# Changing a minibinder against a nitroreductase, step by step

The target is a nitroreductase from Chloroflexota.

Target sequence: MKEEIERALQTDSLIDITTTGRMTGQSHRIEIAFHYLDQDIYISGMPGRRDWYANLVANPEFTLHLKQSIQADIPAIATPILDEAQRRKVLANIIQKWGRQNELESFVKNSPLVEVQLNIGENTA

Starting minibinder sequence: SLEEYIEDFEEHMEDQIGNMKDLGLSPEELKIHAQKAYEAAKEAVKKFLETMKSKFSEEDLKRFEKEAYEIFFELLRAFLSQ

Computed backbone of the complex, before any changes:
């Protein structure tokens, strides 16, 4: 992974993602927080339904847009994390940063959670 | 159908505006993010129209654009009134 991308993952807090709308195939570009934990990238949200999550479940290929320390558009693949033990481990770290550690079970049960793999080497000349 | 594209746009804007709720914004930051959301909505309308023009009449495209902005401003106003 390129050094500038690694630095952005360590320092940034907000990205855009562009997903494929499951109803029409239209692109949906939205702003969202991400979490870089032990060199793994996660996207989550408060408990409840999210359009971006439904779109990623239907089509896991998307674009991750770095926009804070650098500008970069990176092809990515989302993998939903469904296993309860894995969800608890990851979400405990995420919600501690949000000050919501007393709500862990609600997040484990109902929050969207995906892990992201970046495809950084796709466009070498 | 046209209605599917309008509904899809609404879901898209619900995410865009709804994620601002999770950011813990000050009143000054809220103004900045509302402006960013408006710019994102304009870009989304442009992108939707570009892909729709081969499938829909000029009349339908004008209707989509009108309804899309109505939806966006209704969502933004509701969010800001909280």
């Amino acid at each position: 992974m390129k050094e500038e991308i690694e630095r952005a993952l360590q320092t940034d807090s907000l990205i855009d993602i562009t997903t494929t709308g499951r109803m029409t195939g239209q692109s949906h570009r939205i702003e969202i927080a991400f979490h870089y934990l032990d060199q793994d990238i996660y996207i989550s949200g408060m408990p409840g339904r999210r359009d971006w999550y439904a779109n990623l479940v239907a089509n896991p290929e998307f674009t991750l847009h770095l926009k804070q320390s650098i500008q970069a558009d990176i092809p990515a693949i989302a993998t939903p994390i469904l296993d309860e033990a894995q969800r608890r481990k990851v979400l405990a770290n995420i919600i501690q940063k949000w000050g919501r550690q007393n709500e862990l079970e609600s997040f484990v049960k109902n929050s969207p959670l995906v892990e992201v793999q970046l495809n950084i080497g796709e466009n070498t000349a | 159908s046209l209605e599917e594209y309008i509904e899809d746009f609404e879901e898209h804007m619900e995410d865009q505006i709804g994620n601002m709720k999770d950011l813990g914004l000050s009143p000054e930051e809220l103004k900045i993010h509302a402006q960013k959301a408006y710019e994102a909505a304009k870009e989304a309308v442009k992108k939707f129209l570009e892909t729709m023009k081969s499938k829909f009449s000029e009349e339908d495209l004008k209707r989509f654009e009108k309804e899309a902005y109505e939806i966006f401003f209704e969502l933004l106003r509701a969010f800001l009134s909280q």

Every structure and effect described here is a computed prediction, and nothing rests on measured binding.

## Step 1: p.Lys36Pro

Binder Lys36, in helix 2, forms a salt bridge with target Glu31 and lies near the like-charged target Lys67. With proline in its place, predicted affinity falls. Pro36 has no steady target contact, and new contacts elsewhere, with target Arg50 and Ala33, apparently do not compensate. Proline may also strain the helix. The starting sequence remains the working design.

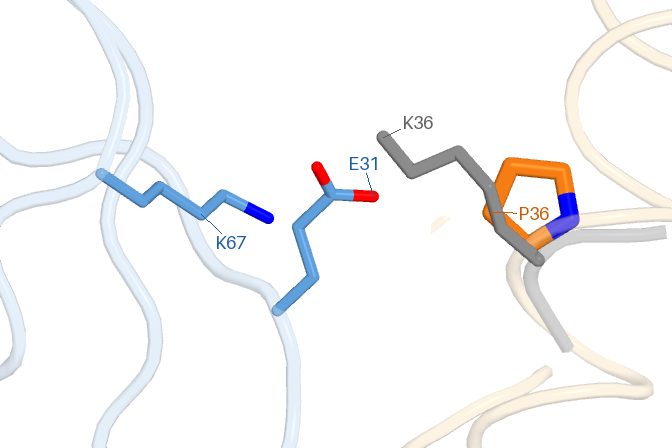
Close-up of p.Lys36Pro, with the old side chain gray, the new one orange, and target Glu31 and Lys67 blue. Here and below, any dashes link polar atoms that lie close in one sampled model; the discussion ignores those that don't recur across predictions.

## Step 2: p.Glu7Met

In helix 1, binder Glu7 rests against target Met23. The change to methionine is predicted to be neutral and is not kept. Met7 touches the same residue, suggesting that this contact does not need a charge.

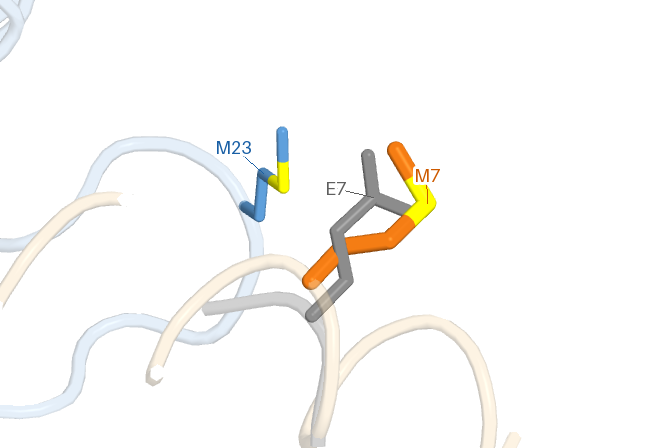
The change p.Glu7Met beside target Met23.

## Step 3: p.Asp8Leu and p.Glu11Asp

Binder Asp8 hydrogen-bonds to target Thr24 and His28, while binder Glu11 forms a salt bridge with target Arg22. Changing both greatly reduces predicted binding, and neither change is kept. The variant cannot be placed reliably on the target. Leucine cannot make those hydrogen bonds, and the shorter aspartate may miss the arginine, so either could be responsible.

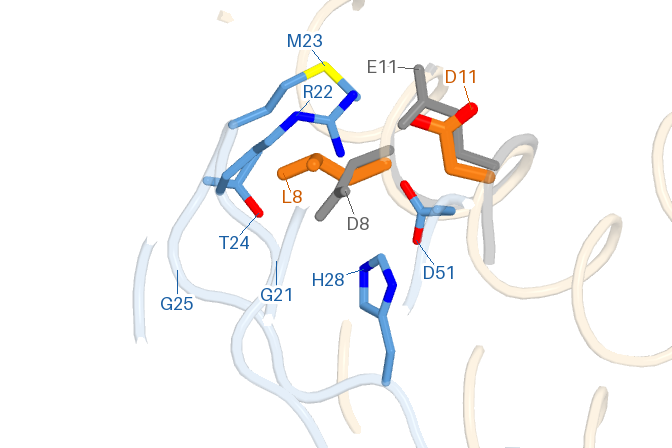
The p.Asp8Leu and p.Glu11Asp variant laid onto the earlier pose, near target Arg22, Thr24 and His28.

## Step 4: p.His12Gln and p.Ala40Met

Binder His12 lies against target His28 and hydrogen-bonds to the backbone of target Arg29. Binder Ala40, in helix 2, has no consistent target contact. With both changes, predicted affinity rises, and the pair enters the working design.

Gln12 preserves the histidine's contacts and adds target Ile30, while Met40 reaches target Ile30 and Glu31. Fuller coverage of this target strand probably helps, though the credit cannot be divided.

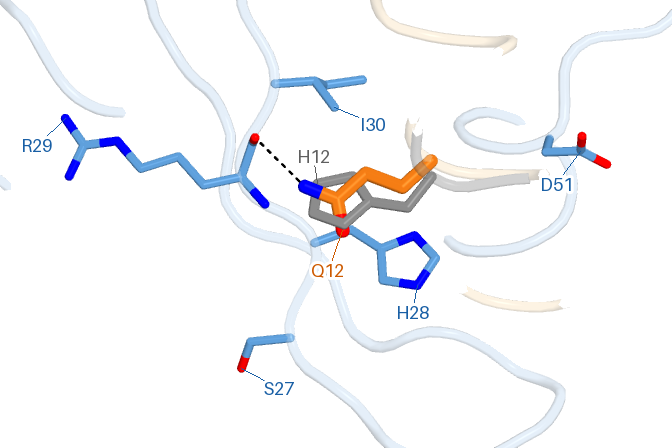
The change p.His12Gln with target His28, Arg29 and Ile30.

## Step 5: p.His33Ala and p.Thr51Gln

On binder helix 2, His33 only grazes target Glu31, and Thr51 hydrogen-bonds to target Gln26. The variant is expected to be a weaker binder and is set aside. Ala33 loses touch with the target, and Gln51 meets target Gln26 without the hydrogen bond. Either loss might account for the decline.

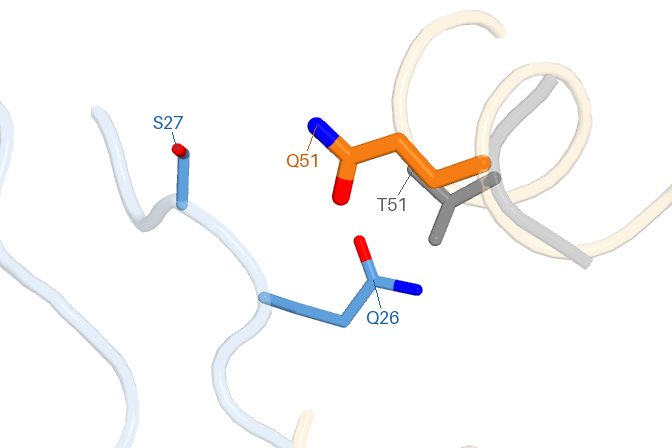
The change p.Thr51Gln beside target Gln26 and Ser27.

## Step 6: p.Met40Leu

Binder Met40 sits against target Ile30 and Glu31. Predicted affinity is lower with leucine, so methionine stays. Leu40 makes no lasting target contact. Both side chains are hydrophobic, which suggests that the position needs methionine's longer, flexible reach.

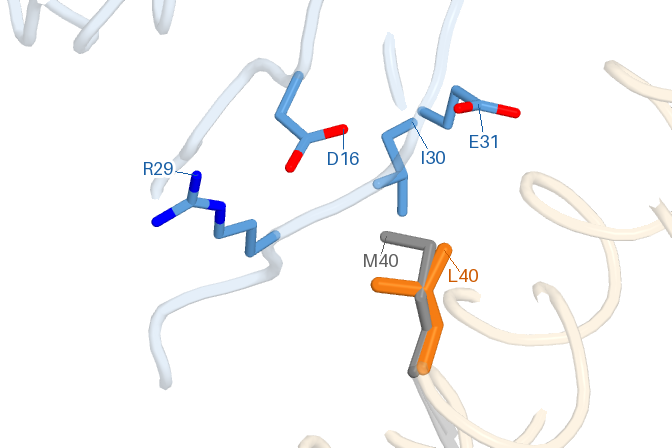
The change p.Met40Leu near target Arg29, Ile30 and Glu31.

## Step 7: p.Tyr5Ala

Binder Tyr5, early in helix 1, leans on Thr24 in a target loop. Trimming it to alanine is predicted to be deleterious, and the change is dropped. Ala5 no longer holds that contact, although binder Asp8 gains packing against target His28. Position 5 seems to need enough bulk to reach the loop.

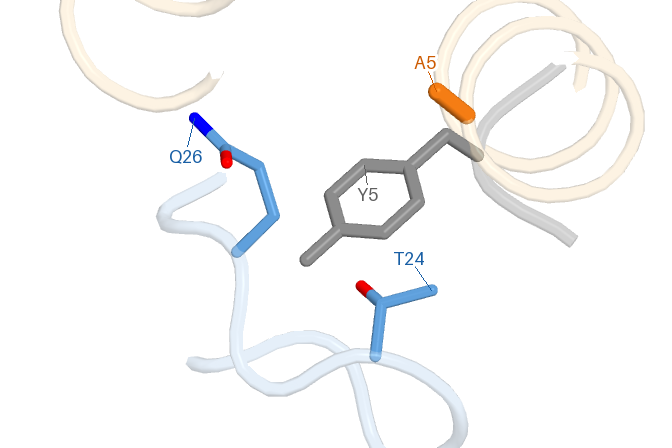
The change p.Tyr5Ala with target Thr24 and Gln26.

## Step 8: p.Tyr5Leu and p.Leu23Phe

At opposite ends of binder helix 1, Tyr5 touches target Thr24 and Leu23 touches target Leu14. Predicted binding is improved, and both changes are carried forward.

Leu5 still reaches target Thr24, while Phe23 spreads across target Leu14, Glu31, Ile32 and Ala33. Binder His33 gains a hydrogen bond to target Glu31, and binder Asp22 loses its packing against target Met46. The ring's broader coverage is a plausible cause, but neither change is tested alone.

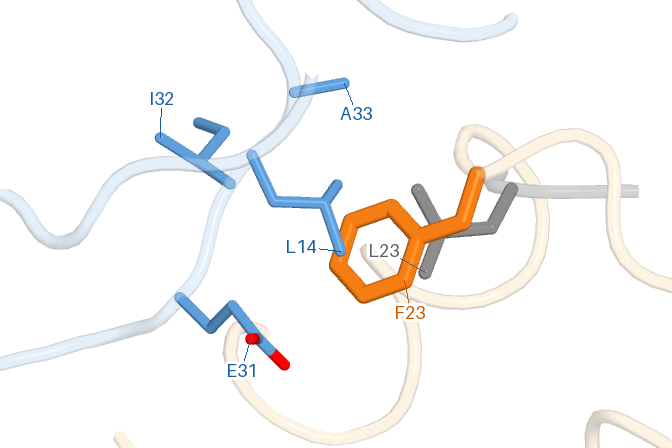
The change p.Leu23Phe with target Leu14, Glu31, Ile32 and Ala33.

## Step 9: p.Asp8Glu and p.Phe48Tyr

Binder Asp8 hydrogen-bonds to target Thr24 and His28, and binder Phe48, in helix 2, rests on target Gln26. Predicted affinity falls, so the working design stays as it is.

Tyr48 keeps the same contact. Glu8 adds hydrogen bonds to the backbone of target Met23 and Thr24 but loses the one to His28, and binder Gln12 slips off target Ile30. The longer acid may disturb a close fit, although the tyrosine could also contribute.

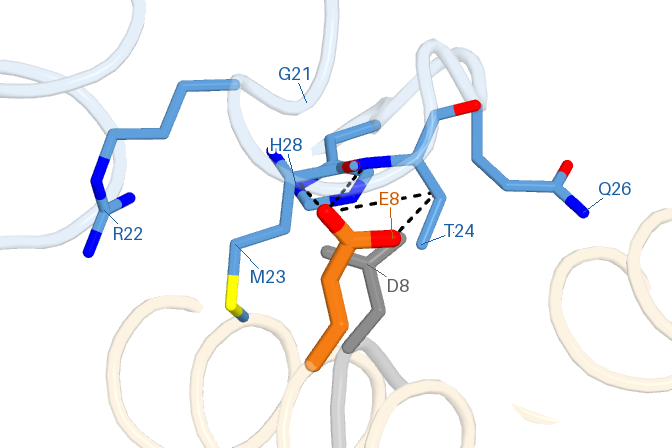
The change p.Asp8Glu among target Met23, Thr24 and His28.

## Step 10: p.Asp15Gln and p.Lys36Tyr

Binder Asp15, midway along helix 1, touches target Ile30 and hydrogen-bonds to the backbone of target Asp51 and Trp52. Binder Lys36 pairs with target Glu31. The variant is expected to be a much weaker binder and is discarded.

Gln15 merely rests against target Asp51, Tyr36 has no steady partner, and contacts elsewhere with target Thr24, Gln26 and Ile30 disappear. Losing the backbone bonds and the salt bridge together probably loosens the wider interface.

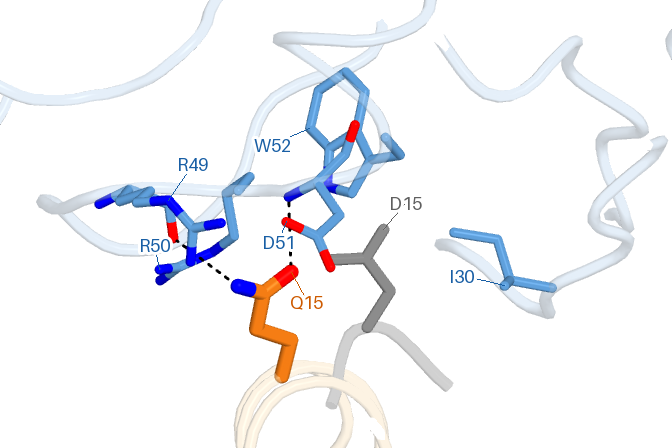
The change p.Asp15Gln near target Ile30, Asp51 and Trp52.

## Step 11: p.Asp22His and p.Phe23Met

Binder Asp22 touches target Gly45, hydrogen-bonds to the backbone of target Met46, and bonds through its own backbone to target Trp98. Binder Phe23 covers target Leu14 and Glu31 through Ala33. Predicted affinity is far lower, and both changes are rejected.

His22 only packs against target Met46, and binder Met23 misses target Ile32 and Ala33. Lost hydrogen bonds and reduced hydrophobic coverage may both matter.

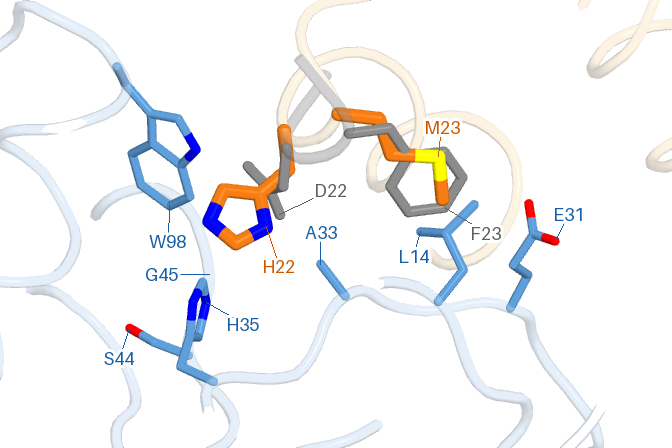
The changes p.Asp22His and p.Phe23Met near target Leu14, Glu31, Ala33, Gly45 and Trp98.

## Step 12: p.Glu4Leu

Binder Glu4, near the start of helix 1, just brushes target Met23 and Thr24. Leucine here is predicted to be beneficial and joins the working design. Leu4 settles against both residues, probably because a nonpolar side chain suits the methionine and the threonine's methyl group better than a carboxylate does.

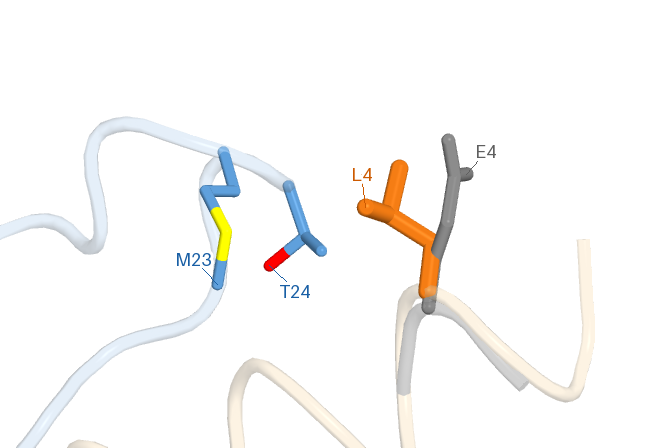
The change p.Glu4Leu beside target Met23 and Thr24.

## Step 13: p.Asp8Thr and p.Glu11Met

Binder Asp8 hydrogen-bonds to target Thr24 and His28, binder Glu11 pairs with target Arg22, and both touch target Met23. Predicted binding is reduced, so both acids stay.

Thr8 retains only packing against target Thr24, and Met11 only against target Asp51. Binder Asp22 also loses its hydrogen bond to target Met46. The missing polar contacts seem to outweigh any relief of charge repulsion near target Asp51.

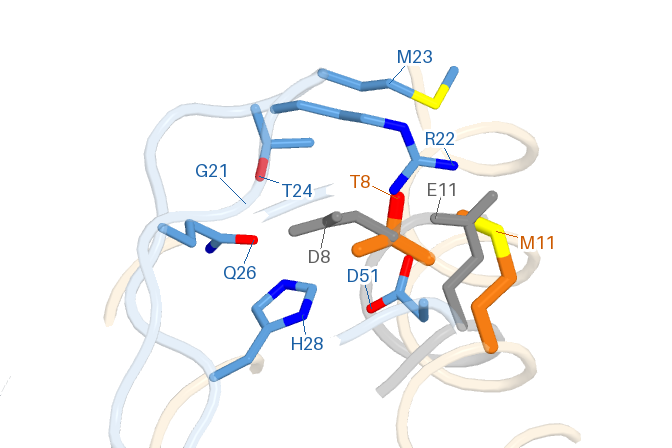
The changes p.Asp8Thr and p.Glu11Met with target Arg22, Thr24, His28 and Asp51.

## Step 14: p.Lys47Arg

Binder Lys47, in helix 2, makes only glancing contact with target Gln26. With arginine, predicted affinity falls sharply, and lysine is retained. Arg47 skims target Arg29, while binder Gln12 and Asp15 both lose target Ile30. This hints at a shifted binder, but the local contacts do not explain so large an effect.

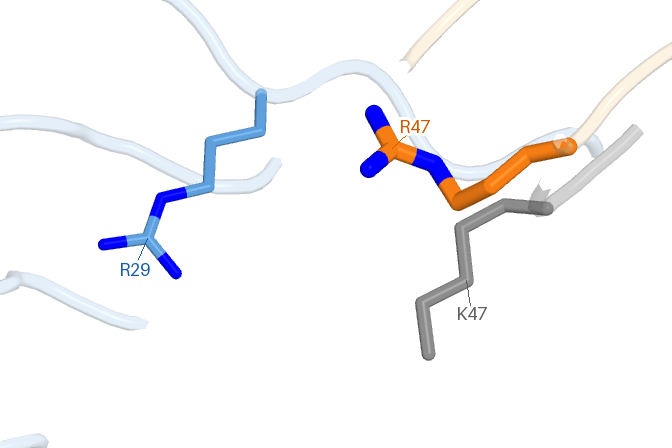
The change p.Lys47Arg near target Arg29.

## Step 15: p.Asp15Gly

Binder Asp15 nestles against target Ile30, Asp51 and Trp52, hydrogen-bonding to the backbone of the last two. Glycine is predicted to be strongly deleterious and is not adopted. Gly15 has only a faint contact with target Asp51. This single change suggests that the aspartate's bonds and packing are valuable despite the nearby like charge, though glycine may also destabilize the helix.

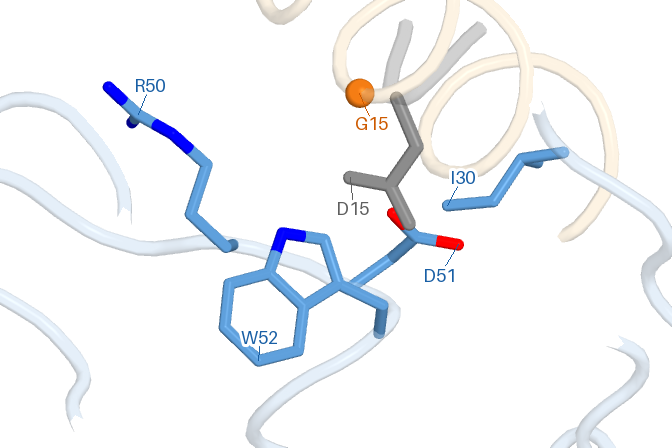
The change p.Asp15Gly with target Ile30, Arg50, Asp51 and Trp52.

## Step 16: p.Gln12His and p.Asp15Tyr

Binder Gln12 hydrogen-bonds to the target backbone at Arg29, binder Asp15 does so at Asp51 and Trp52, and both touch target Ile30. Predicted binding is greatly reduced, and the working design stands. No dependable bound arrangement emerges. Histidine is accommodated in the starting design, so the bulky tyrosine is the likelier cause, although this step does not isolate it.

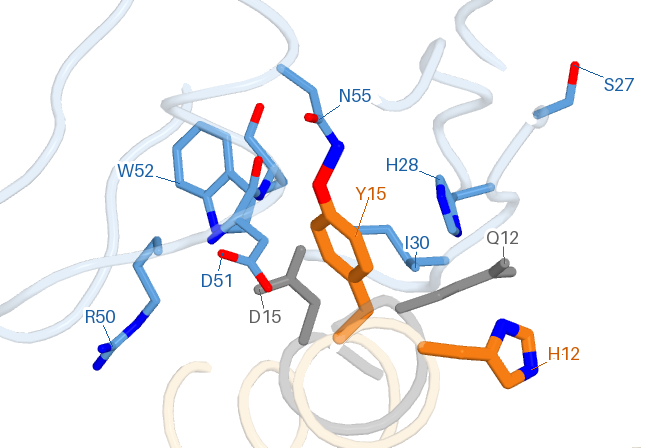
The changes p.Gln12His and p.Asp15Tyr near target His28, Ile30, Asp51 and Trp52.

## The final design and what the target favors

The best design overall comes from step 12 and carries p.Glu4Leu, p.Tyr5Leu, p.His12Gln, p.Leu23Phe and p.Ala40Met. It is expected to be a much stronger binder than the starting design, and its interface is modelled with confidence.

Final sequence: SLELLIEDFEEQMEDQIGNMKDFGLSPEELKIHAQKAYEMAKEAVKKFLETMKSKFSEEDLKRFEKEAYEIFFELLRAFLSQ

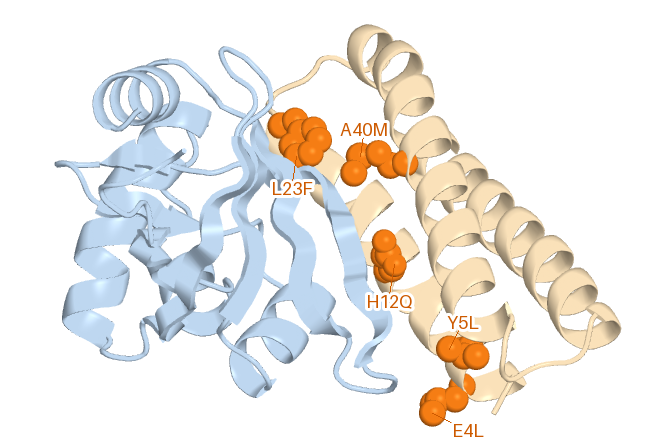
The final complex, with the target pale blue, the binder pale orange, and side chains that differ from the start as orange spheres.

Binder helix 1 carries most of the interface. Along it, the predictions favor precisely fitting polar side chains: Asp8 for target Thr24 and His28, Glu11 for target Arg22, and Gln12, Asp15 and Asp22 for the target backbone. Among these, only Asp15 is tested alone. Binder Gln16 and Asn19 also bond to the backbone of target Glu31 but are never varied.

Around these, the predictions favor hydrophobic side chains with enough reach: Leu4 and Leu5 at the target loop holding Met23 and Thr24, Phe23 over target Leu14 and Glu31 through Ala33, and Met40 against target Ile30 and Glu31.

They disfavor replacing binder Asp15, shortening the side chains at positions 5 and 40 until contact is lost, and placing proline at 36 or arginine at 47. On the evidence of paired changes, they also disfavor giving up the hydrogen bonds of binder Asp8, Asp22 and Thr51 or the salt bridge of Glu11.